The target is a DUF6894 family protein from Methylobacterium, possibly a single domain of it. Its site consists mainly of β-strands and adjoining loops, with a helix alongside. The binder is a 120-residue nanobody, numbered sequentially along its chain rather than by an antibody scheme. All structures and binding outcomes here are computed, not measured.

Target sequence: MEVHMICRFYFDLADGHTAIQDEEGVEADNYDQALRQASAEIDAMHVRGEMAGIAPYWQLVIRDENGTILSSIPLS

Starting nanobody: QVKLQQSGGGLVQPGGSLRLSCAASESISSAFLLGWYRQAPGNQRELVATINSYGETYYADSVKGRFTISRDNAKNTVYLQMNNLEPGDTAVYYCNLAFIDEDGTFHRYWGQGTQVTVSS

Structure prediction before any mutation:
């Protein structure tokens, strides 16, 4: 018997004082998958040129459904 | 208000090891993200490693396999074990504590900084 677990993770943008919260979130099987999705989103932001004007201290913050911070990844 | 007190830095030869410690003035909550950042002169502050309340970790590519982050909630302390140190690891290391409160406000606290120097 297999139990499939899908969790929802939120990718907030934070500058150390404020956060722009992700309201929709993404589905992933676990923390490692959420990390890969977050890294891919950062890479995609670079390719699309969306990093222009973002200060180097901004981070993508991974949050779970309980509001717990799981990781904080620099955008640059 | 959380205060973070660091210790354990110093001068070491390439290939050597150091262990950094960071003690919090208050109990480390299960919701806190703990981490280490570093900043060399003339460079941006960069993330080194984080560990969340579930024990899940993240490492910068430049330190993977050489550095290990850990936490001891009973001692309110986070550690960074640094092995096989290289001159490029020379920096001031800062411990960091972060969380998002019930209102969605992001909080971040920094230690005072600890110098690590790797020189031949």
């Amino acid at each position: 018997m297999e139990v499939h677990m899908i969790c929802r993770f939120y990718f907030d943008l934070a500058d150390g004082h404020t956060a722009i919260q992700d309201e929709e979130g993404v589905e992933a099987d676990n923390y490692d998958q959420a990390l890969r999705q977050a890294s891919a989103e950062i890479d995609a932001m670079h390719v699309r040129g969306e990093m222009a004007g973002i200060a180097p201290y901004w981070q993508l913050v991974i949050r779970d459904e309980n509001g717990t911070i799981l990781s904080s990844i620099p955008l640059s | 208000q959380v205060k973070l007190q660091q210790s354990g830095g110093g001068l070491v030869q390439p290939g050597g090891s150091l262990r950094l410690s960071c003690a919090a003035s208050e109990s480390i909550s299960s919701a806190f993200l703990l981490g280490w950042y570093r900043q060399a002169p003339g460079n941006q502050r960069e993330l080194v490693a984080t560990i969340n309340s579930y024990g899940e970790t993240y490492y910068a590519d430049s330190v993977k396999g050489r550095f290990t982050i850990s936490r001891d909630n009973a001692k309110n302390t986070v550690y960074l074990q640094m092995n096989n140190l290289e001159p490029g690891d020379t920096a001031v290391y800062y411990c960091n504590l972060a969380f998002i409160d019930e209102d969605g406000t992001f909080h971040r606290y920094w230690g005072q900084g600890t110098q690590v120097t790797v020189s031949s």

## Mutant 1: G104P

Gly104, in the binder's CDR3, grazes target Gln21. G104P is predicted to weaken binding sharply. No reliable pose emerges; proline restricts the backbone and may not suit the loop in this background.

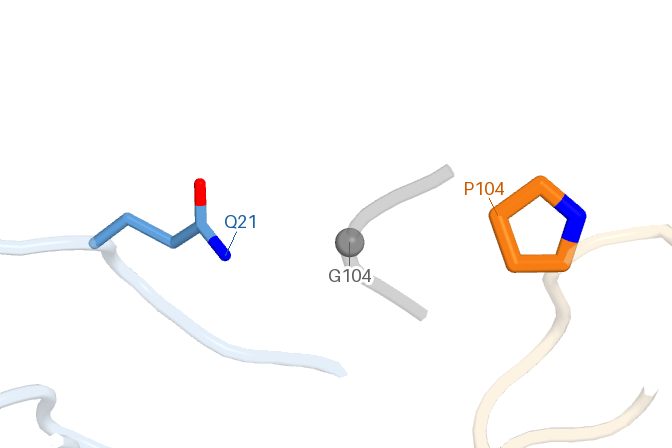
G104P overlaid on the earlier pose near Gln21, with the old side chain gray, the new one orange and target residues blue. The close-ups each come from a single predicted structure, whose polar contacts are dashed; a bond that most other predictions lack is treated as absent in the text.

## Mutant 2: A31M, S53G, E56D

Binder Ala31 (CDR1) and Ser53 (CDR2) lie lightly against target Thr68, Ala31 also brushing Ile69, while Glu56 (CDR2) rests on target Tyr31. The mutant is classed as affinity-reducing in prediction. Its placement is uncertain, and no single edit can be blamed.

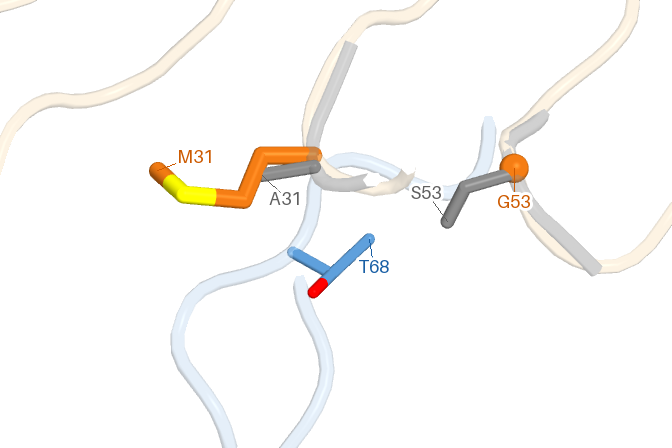
A31M and S53G near target Thr68.

## Mutant 3: A98V

Ala98 in CDR3 only just reaches target Ile69. Relative to the working design, modelled binding deteriorates greatly with A98V. No dependable pose is found, perhaps because branched valine needs more room than is available.

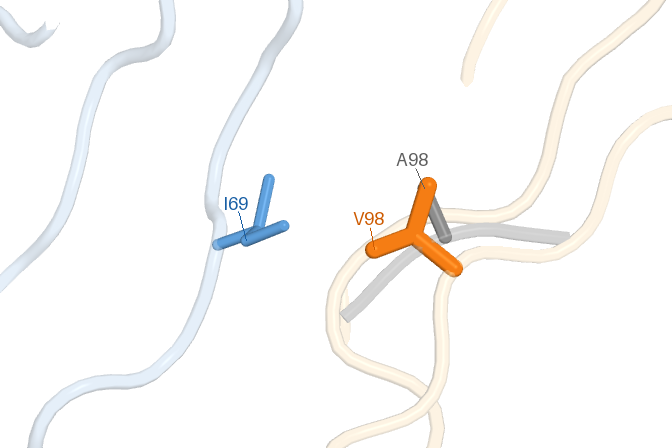
A98V overlaid on the earlier pose near target Ile69.

## Mutant 4: A31G, T57S, I100N

Binder Ala31 skirts target Thr68 and Ile69, the Thr57 backbone (CDR2) hydrogen-bonds to target Tyr31, and Ile100 (CDR3) packs against Ile69. Computed binding is essentially unaltered. The new residues keep these contacts, as is natural for a backbone bond, and position 100 apparently need not be hydrophobic. The edits are not kept.

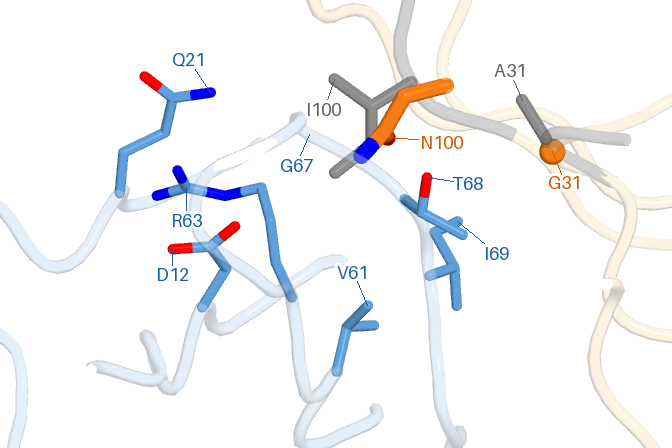
I100N and A31G with target residues including Arg63, Thr68 and Ile69.

## Mutant 5: F106Y

Phe106 in CDR3 covers target Ala14, Gly16, Val61 and Ile69. F106Y improves predicted binding. Tyrosine trades the Gly16 contact for packing on Ala19 and Asp12, and hydrogen-bonds to Asp12. The hydroxyl probably satisfies the polar rim of this patch while the ring still covers its nonpolar center. This becomes the working design.

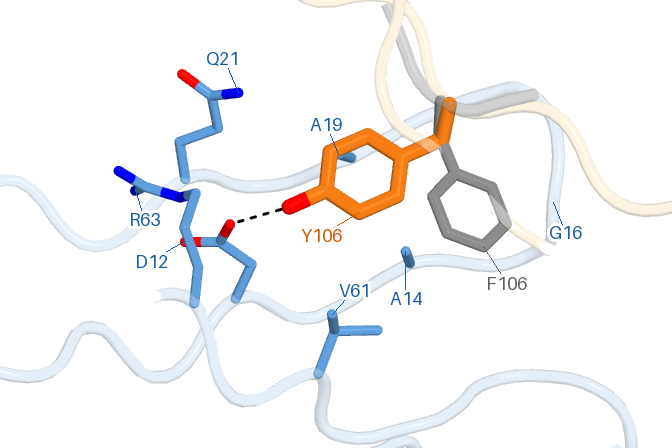
F106Y with target residues including Asp12, Ala14, Ala19 and Val61.

## Mutant 6: A31D

Binder Ala31 has only marginal contact with target Thr68 and Ile69. The prediction classes A31D as strongly affinity-reducing. The model cannot place the binder confidently, and the slight original contacts do not explain why.

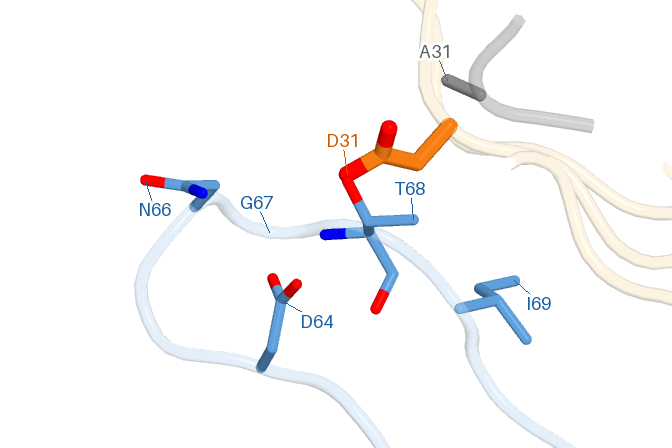
A31D overlaid on the earlier pose near target Asp64, Thr68 and Ile69.

## Mutant 7: Y54F

Tyr54 in CDR2 hydrogen-bonds to target Asp64 and packs against Thr68 and Leu70. With Y54F, modelled binding falls far below that of the working design. No credible pose remains. Only the hydroxyl is removed, which suggests that Asp64 needs a hydrogen-bond donor here.

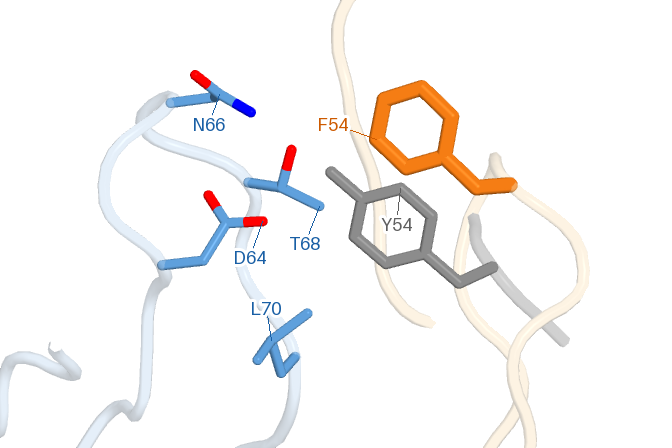
Y54F with target Asp64, Asn66, Thr68 and Leu70.

## Mutant 8: A31D, T50Q, Y54R

Binder Ala31 brushes target Thr68 and Ile69, Thr50 (CDR2) scarcely reaches Ser71, and Tyr54 engages Asp64, Thr68 and Leu70. Tighter binding is computed for this combination.

Arg54 forms a salt bridge with Asp64 and still lies against Leu70. The longer Gln50 hydrogen-bonds to Ser71 and the Ser72 backbone, while Asp31 stays peripheral. Two hydrogen bonds disappear, from binder Tyr37 to target Gln59 and from binder Thr57 to target Tyr31. Since A31D alone was unfavorable, the new polar contacts at 50 and 54 plausibly drive the gain, though neither is isolated. All three edits are carried forward.

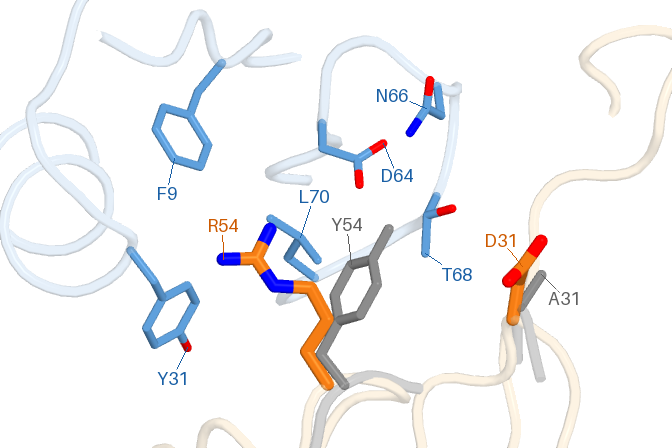
Y54R and A31D with target residues including Asp64, Thr68 and Leu70.

## Mutant 9: L33F, S53G, I100F

Leu33 in CDR1 sits on target Ile69, Ser71 and Ser72, Ser53 grazes Thr68, and Ile100 packs against Arg63 and Ile69. The edits are expected to weaken binding greatly.

The pose shifts: Phe33 meets Ile69, Leu70 and Ser71, Phe100 meets Val61 and Ile69, and Gly53 has no steady partner. CDR2 gains contacts with target Tyr31 and Arg36, but binder Leu47, Gln50 and Asn52 lose their packing on Pro74, Ser72 and Leu70, respectively. The added rings may push the binder out of register.

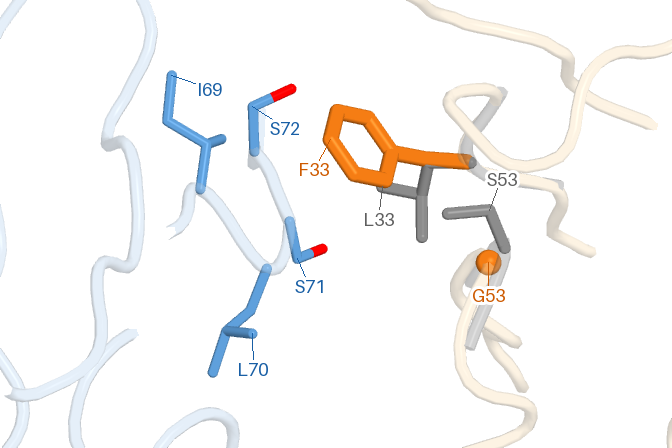
L33F and S53G by target Ile69 to Ser72, with the earlier binder overlaid on the mutant's pose.

## Mutant 10: D31F, R54K, I100V

Binder Asp31 lies at the edge of target Thr68 and Ile69, Arg54 pairs with Asp64, and Ile100 rests on Arg63 and Ile69. The predicted classification is strongly affinity-reducing. The pose is unresolved. Lysine keeps the charge but may not reproduce arginine's bonding geometry, although either other edit could be responsible.

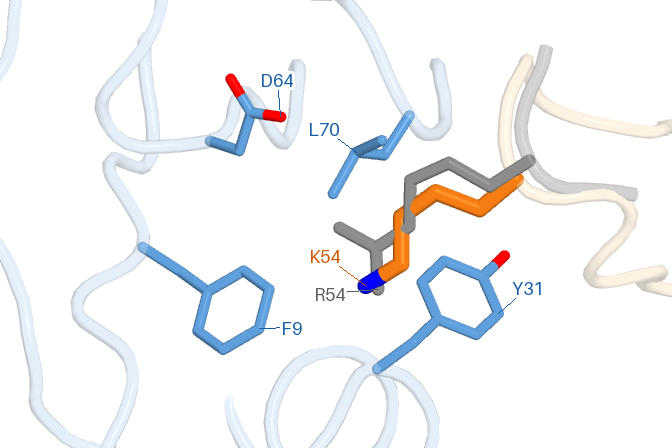
R54K overlaid on the earlier pose near target Phe9, Tyr31, Asp64 and Leu70.

## Mutant 11: Q50Y, R54W, F99E

Gln50 bonds to target Ser71 and Ser72, Arg54 to Asp64, and Phe99 (CDR3) lightly contacts Ile69. Against the working design, predicted binding deteriorates severely. No trustworthy complex forms, plausibly because bulky rings replace two polar anchors; F99E may also contribute.

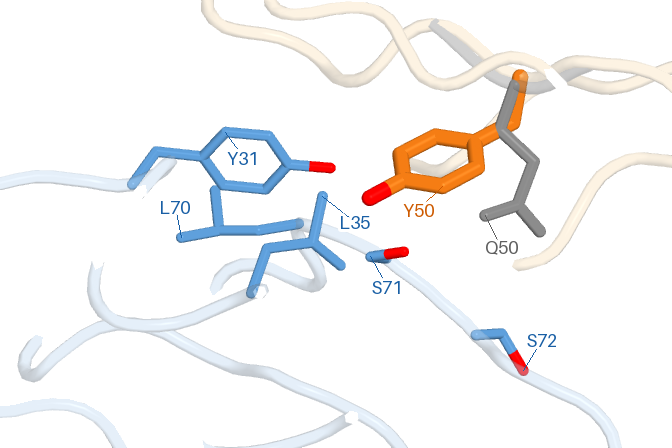
Q50Y overlaid on the earlier pose near target Leu70, Ser71 and Ser72.

## Mutant 12: Q50Y, R54F, T57Y

Gln50 and Arg54 hold the target's Ser71, Ser72 and Asp64, while Thr57 now only grazes target Tyr31. Computed binding is much weaker. The binder has no assured position. Phenylalanine at 54 again offers Asp64 no donor, though the two tyrosines could also crowd the interface.

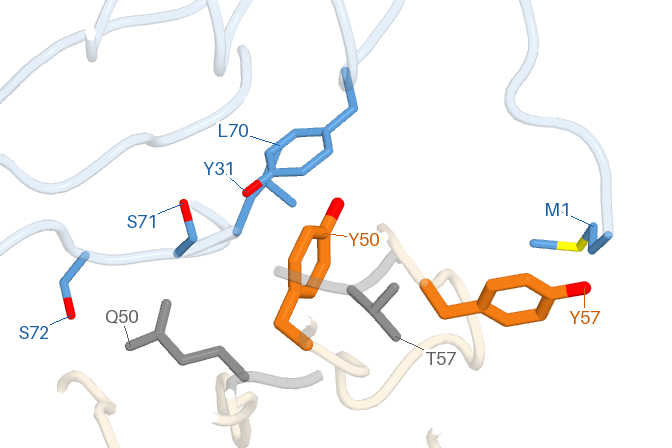
Q50Y and T57Y with target residues including Tyr31, Ser71 and Ser72.

## Mutant 13: L33Y, R54H, Y58D

Leu33 packs against target Ile69, Ser71 and Ser72, Arg54 bridges to Asp64, and Tyr58 (CDR2) leans on Leu35. These edits markedly weaken predicted binding. No pose is convincing, and each edit is suspect: tyrosine adds bulk, histidine is shorter and mostly uncharged, and aspartate suits a leucine neighbor poorly.

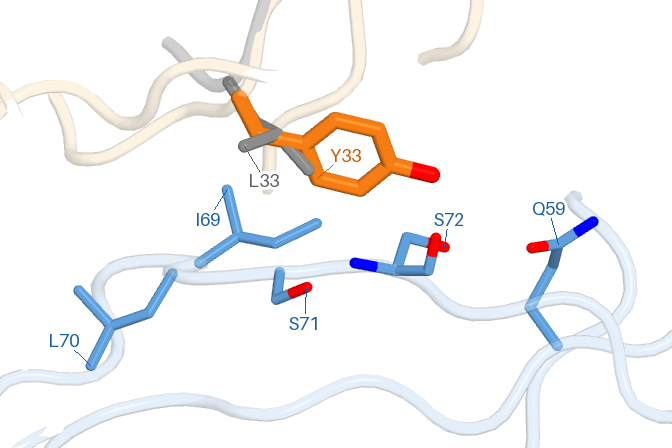
L33Y overlaid on the earlier pose near target Gln59 and Ile69 to Ser72.

## Mutant 14: L33Y, F99L, R108S

Leu33 occupies the same patch, Phe99 brushes target Ile69, and Arg108 (CDR3) hydrogen-bonds to target Ser72. The mutant is modelled as strongly affinity-reducing. Its pose is indeterminate. A ring at 33 may again be too large, and serine is probably too short to replace the Arg108 bond.

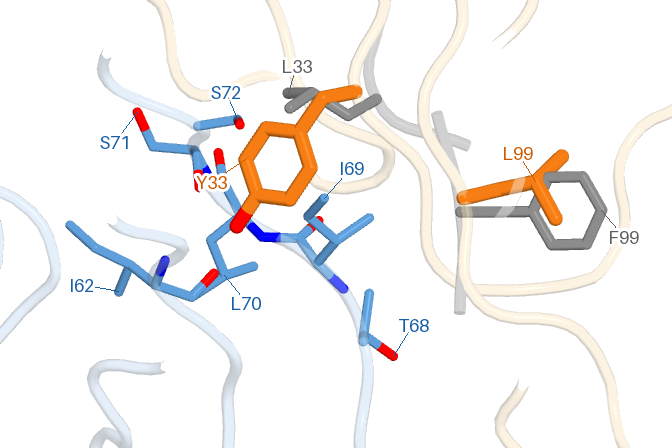
L33Y and F99L overlaid on the earlier pose near target Thr68 to Ser72.

## Mutant 15: G104P

Gly104 still makes only glancing contact with target Gln21, and the working design now carries Asp31, Gln50, Arg54 and Tyr106. Relative to it, predicted binding improves with G104P.

Proline itself hardly touches Gln21, but binder Tyr106 gains a hydrogen bond to that residue. A stiffer loop may position the tyrosine better, a benefit unavailable in mutant 1, where Phe106 had no hydroxyl. The edit is retained.

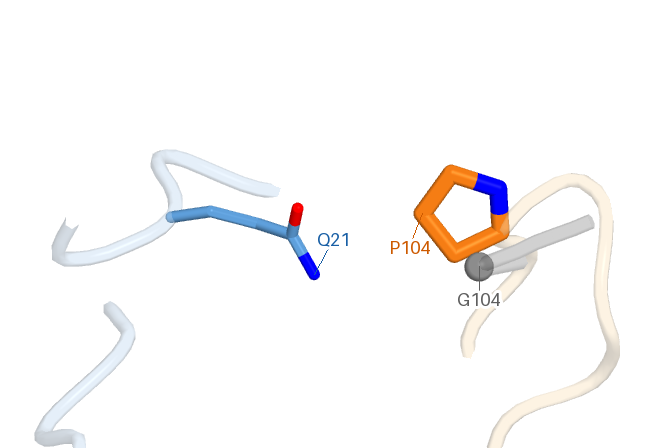
G104P beside target Gln21.

## Mutant 16: S53N, I100V, Y106L

Ser53 skims target Thr68, Ile100 packs against Ile69, and Tyr106 bonds to Asp12 and Gln21 while covering Ala14, Ala19 and Val61. Weaker binding is computed.

Asn53 remains marginal, Val100 contacts Arg63 and Ile69, and Leu106 loses both hydrogen bonds and barely reaches the patch. Binder Pro104 settles against Gln21, but Gln50 loses its Ser71 bond and Arg108 its packing on target Gln59. Y106L is the likeliest cause, though it is not tested alone.

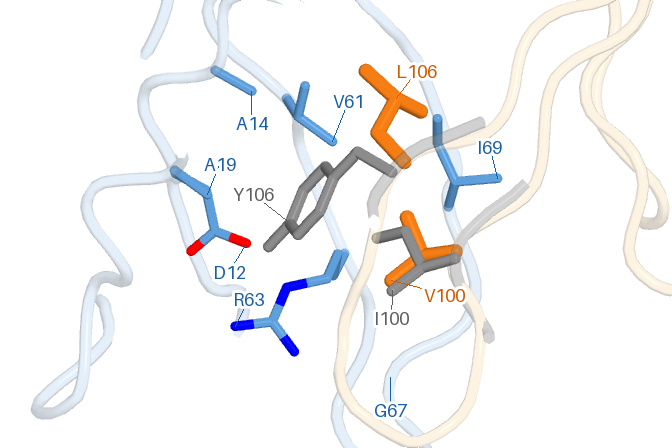
Y106L and I100V with target residues including Asp12, Ala14, Val61 and Ile69.

## Mutant 17: P104T

Pro104 lies just within reach of target Gln21. P104T is predicted to weaken binding. Threonine makes equally little contact, but the Tyr106 bond to Gln21 disappears, as does the packing of binder Asp31 on target Thr68. This supports an indirect role for proline in shaping the loop.

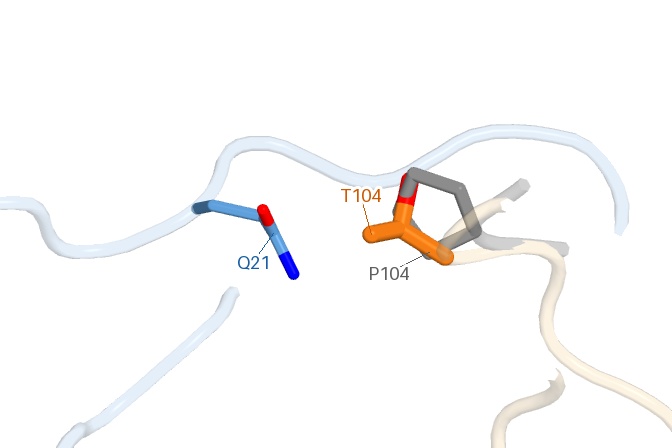
P104T beside target Gln21.

## Mutant 18: D31E

Binder Asp31 packs against target Thr68. D31E is classed as roughly affinity-neutral in prediction. Glutamate keeps the contact, suggesting room for an extra methylene. The working design retains aspartate.

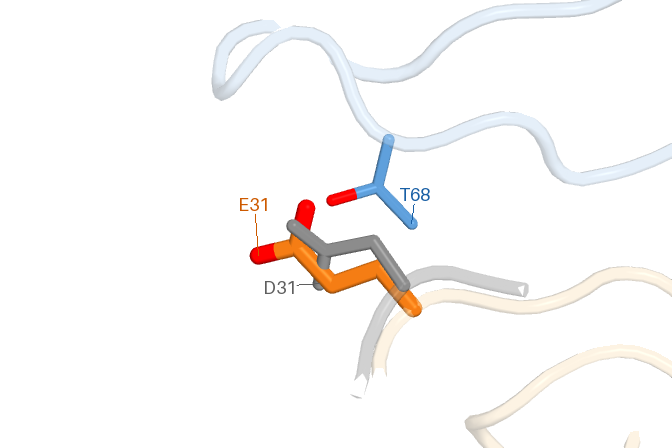
D31E beside target Thr68.

## Final design and target preferences

The best design is mutant 15, carrying A31D, T50Q, Y54R, G104P and F106Y. It has a confidently modelled interface and is predicted to bind far better than the starting nanobody.

Final sequence: QVKLQQSGGGLVQPGGSLRLSCAASESISSDFLLGWYRQAPGNQRELVAQINSRGETYYADSVKGRFTISRDNAKNTVYLQMNNLEPGDTAVYYCNLAFIDEDPTYHRYWGQGTQVTVSS

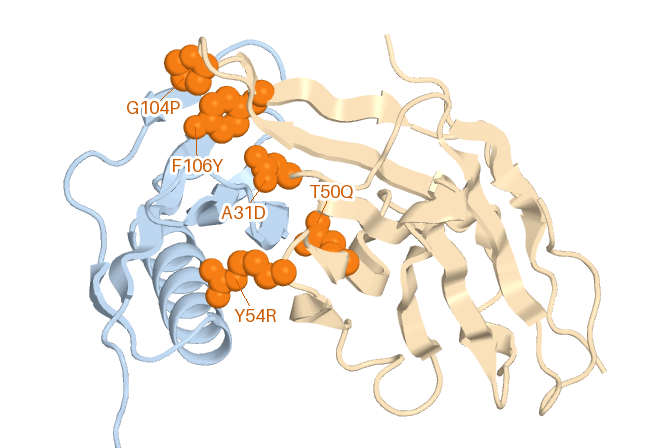
The final complex, with the target pale blue, the binder pale orange and side chains that differ from the start as orange spheres.

The predictions favor polar anchors around close nonpolar packing. Binder position 54 wants a long donor for target Asp64, arginine in the best design. Gln50 and Asn52 bond to the backbone of the target's Leu70 to Ser72 stretch, Gln50 also to Ser71, and Arg108 to Ser72. Position 106 favors tyrosine, whose ring covers Ala14, Ala19 and Val61 and whose hydroxyl can reach Asp12 and Gln21. Proline at 104 helps in the later background that includes this tyrosine.

Leu33 supplies compact packing on target Ile69 to Ser72, supported by binder Leu47 on Pro74 and Tyr58 on Leu35. Position 100 tolerates isoleucine or asparagine, and position 31 accepts small or acidic residues depending on context. The predictions argue against valine at 98, phenylalanine at 54 and, on evidence from combined edits only, aromatic rings at 33 or 50 and leucine at 106.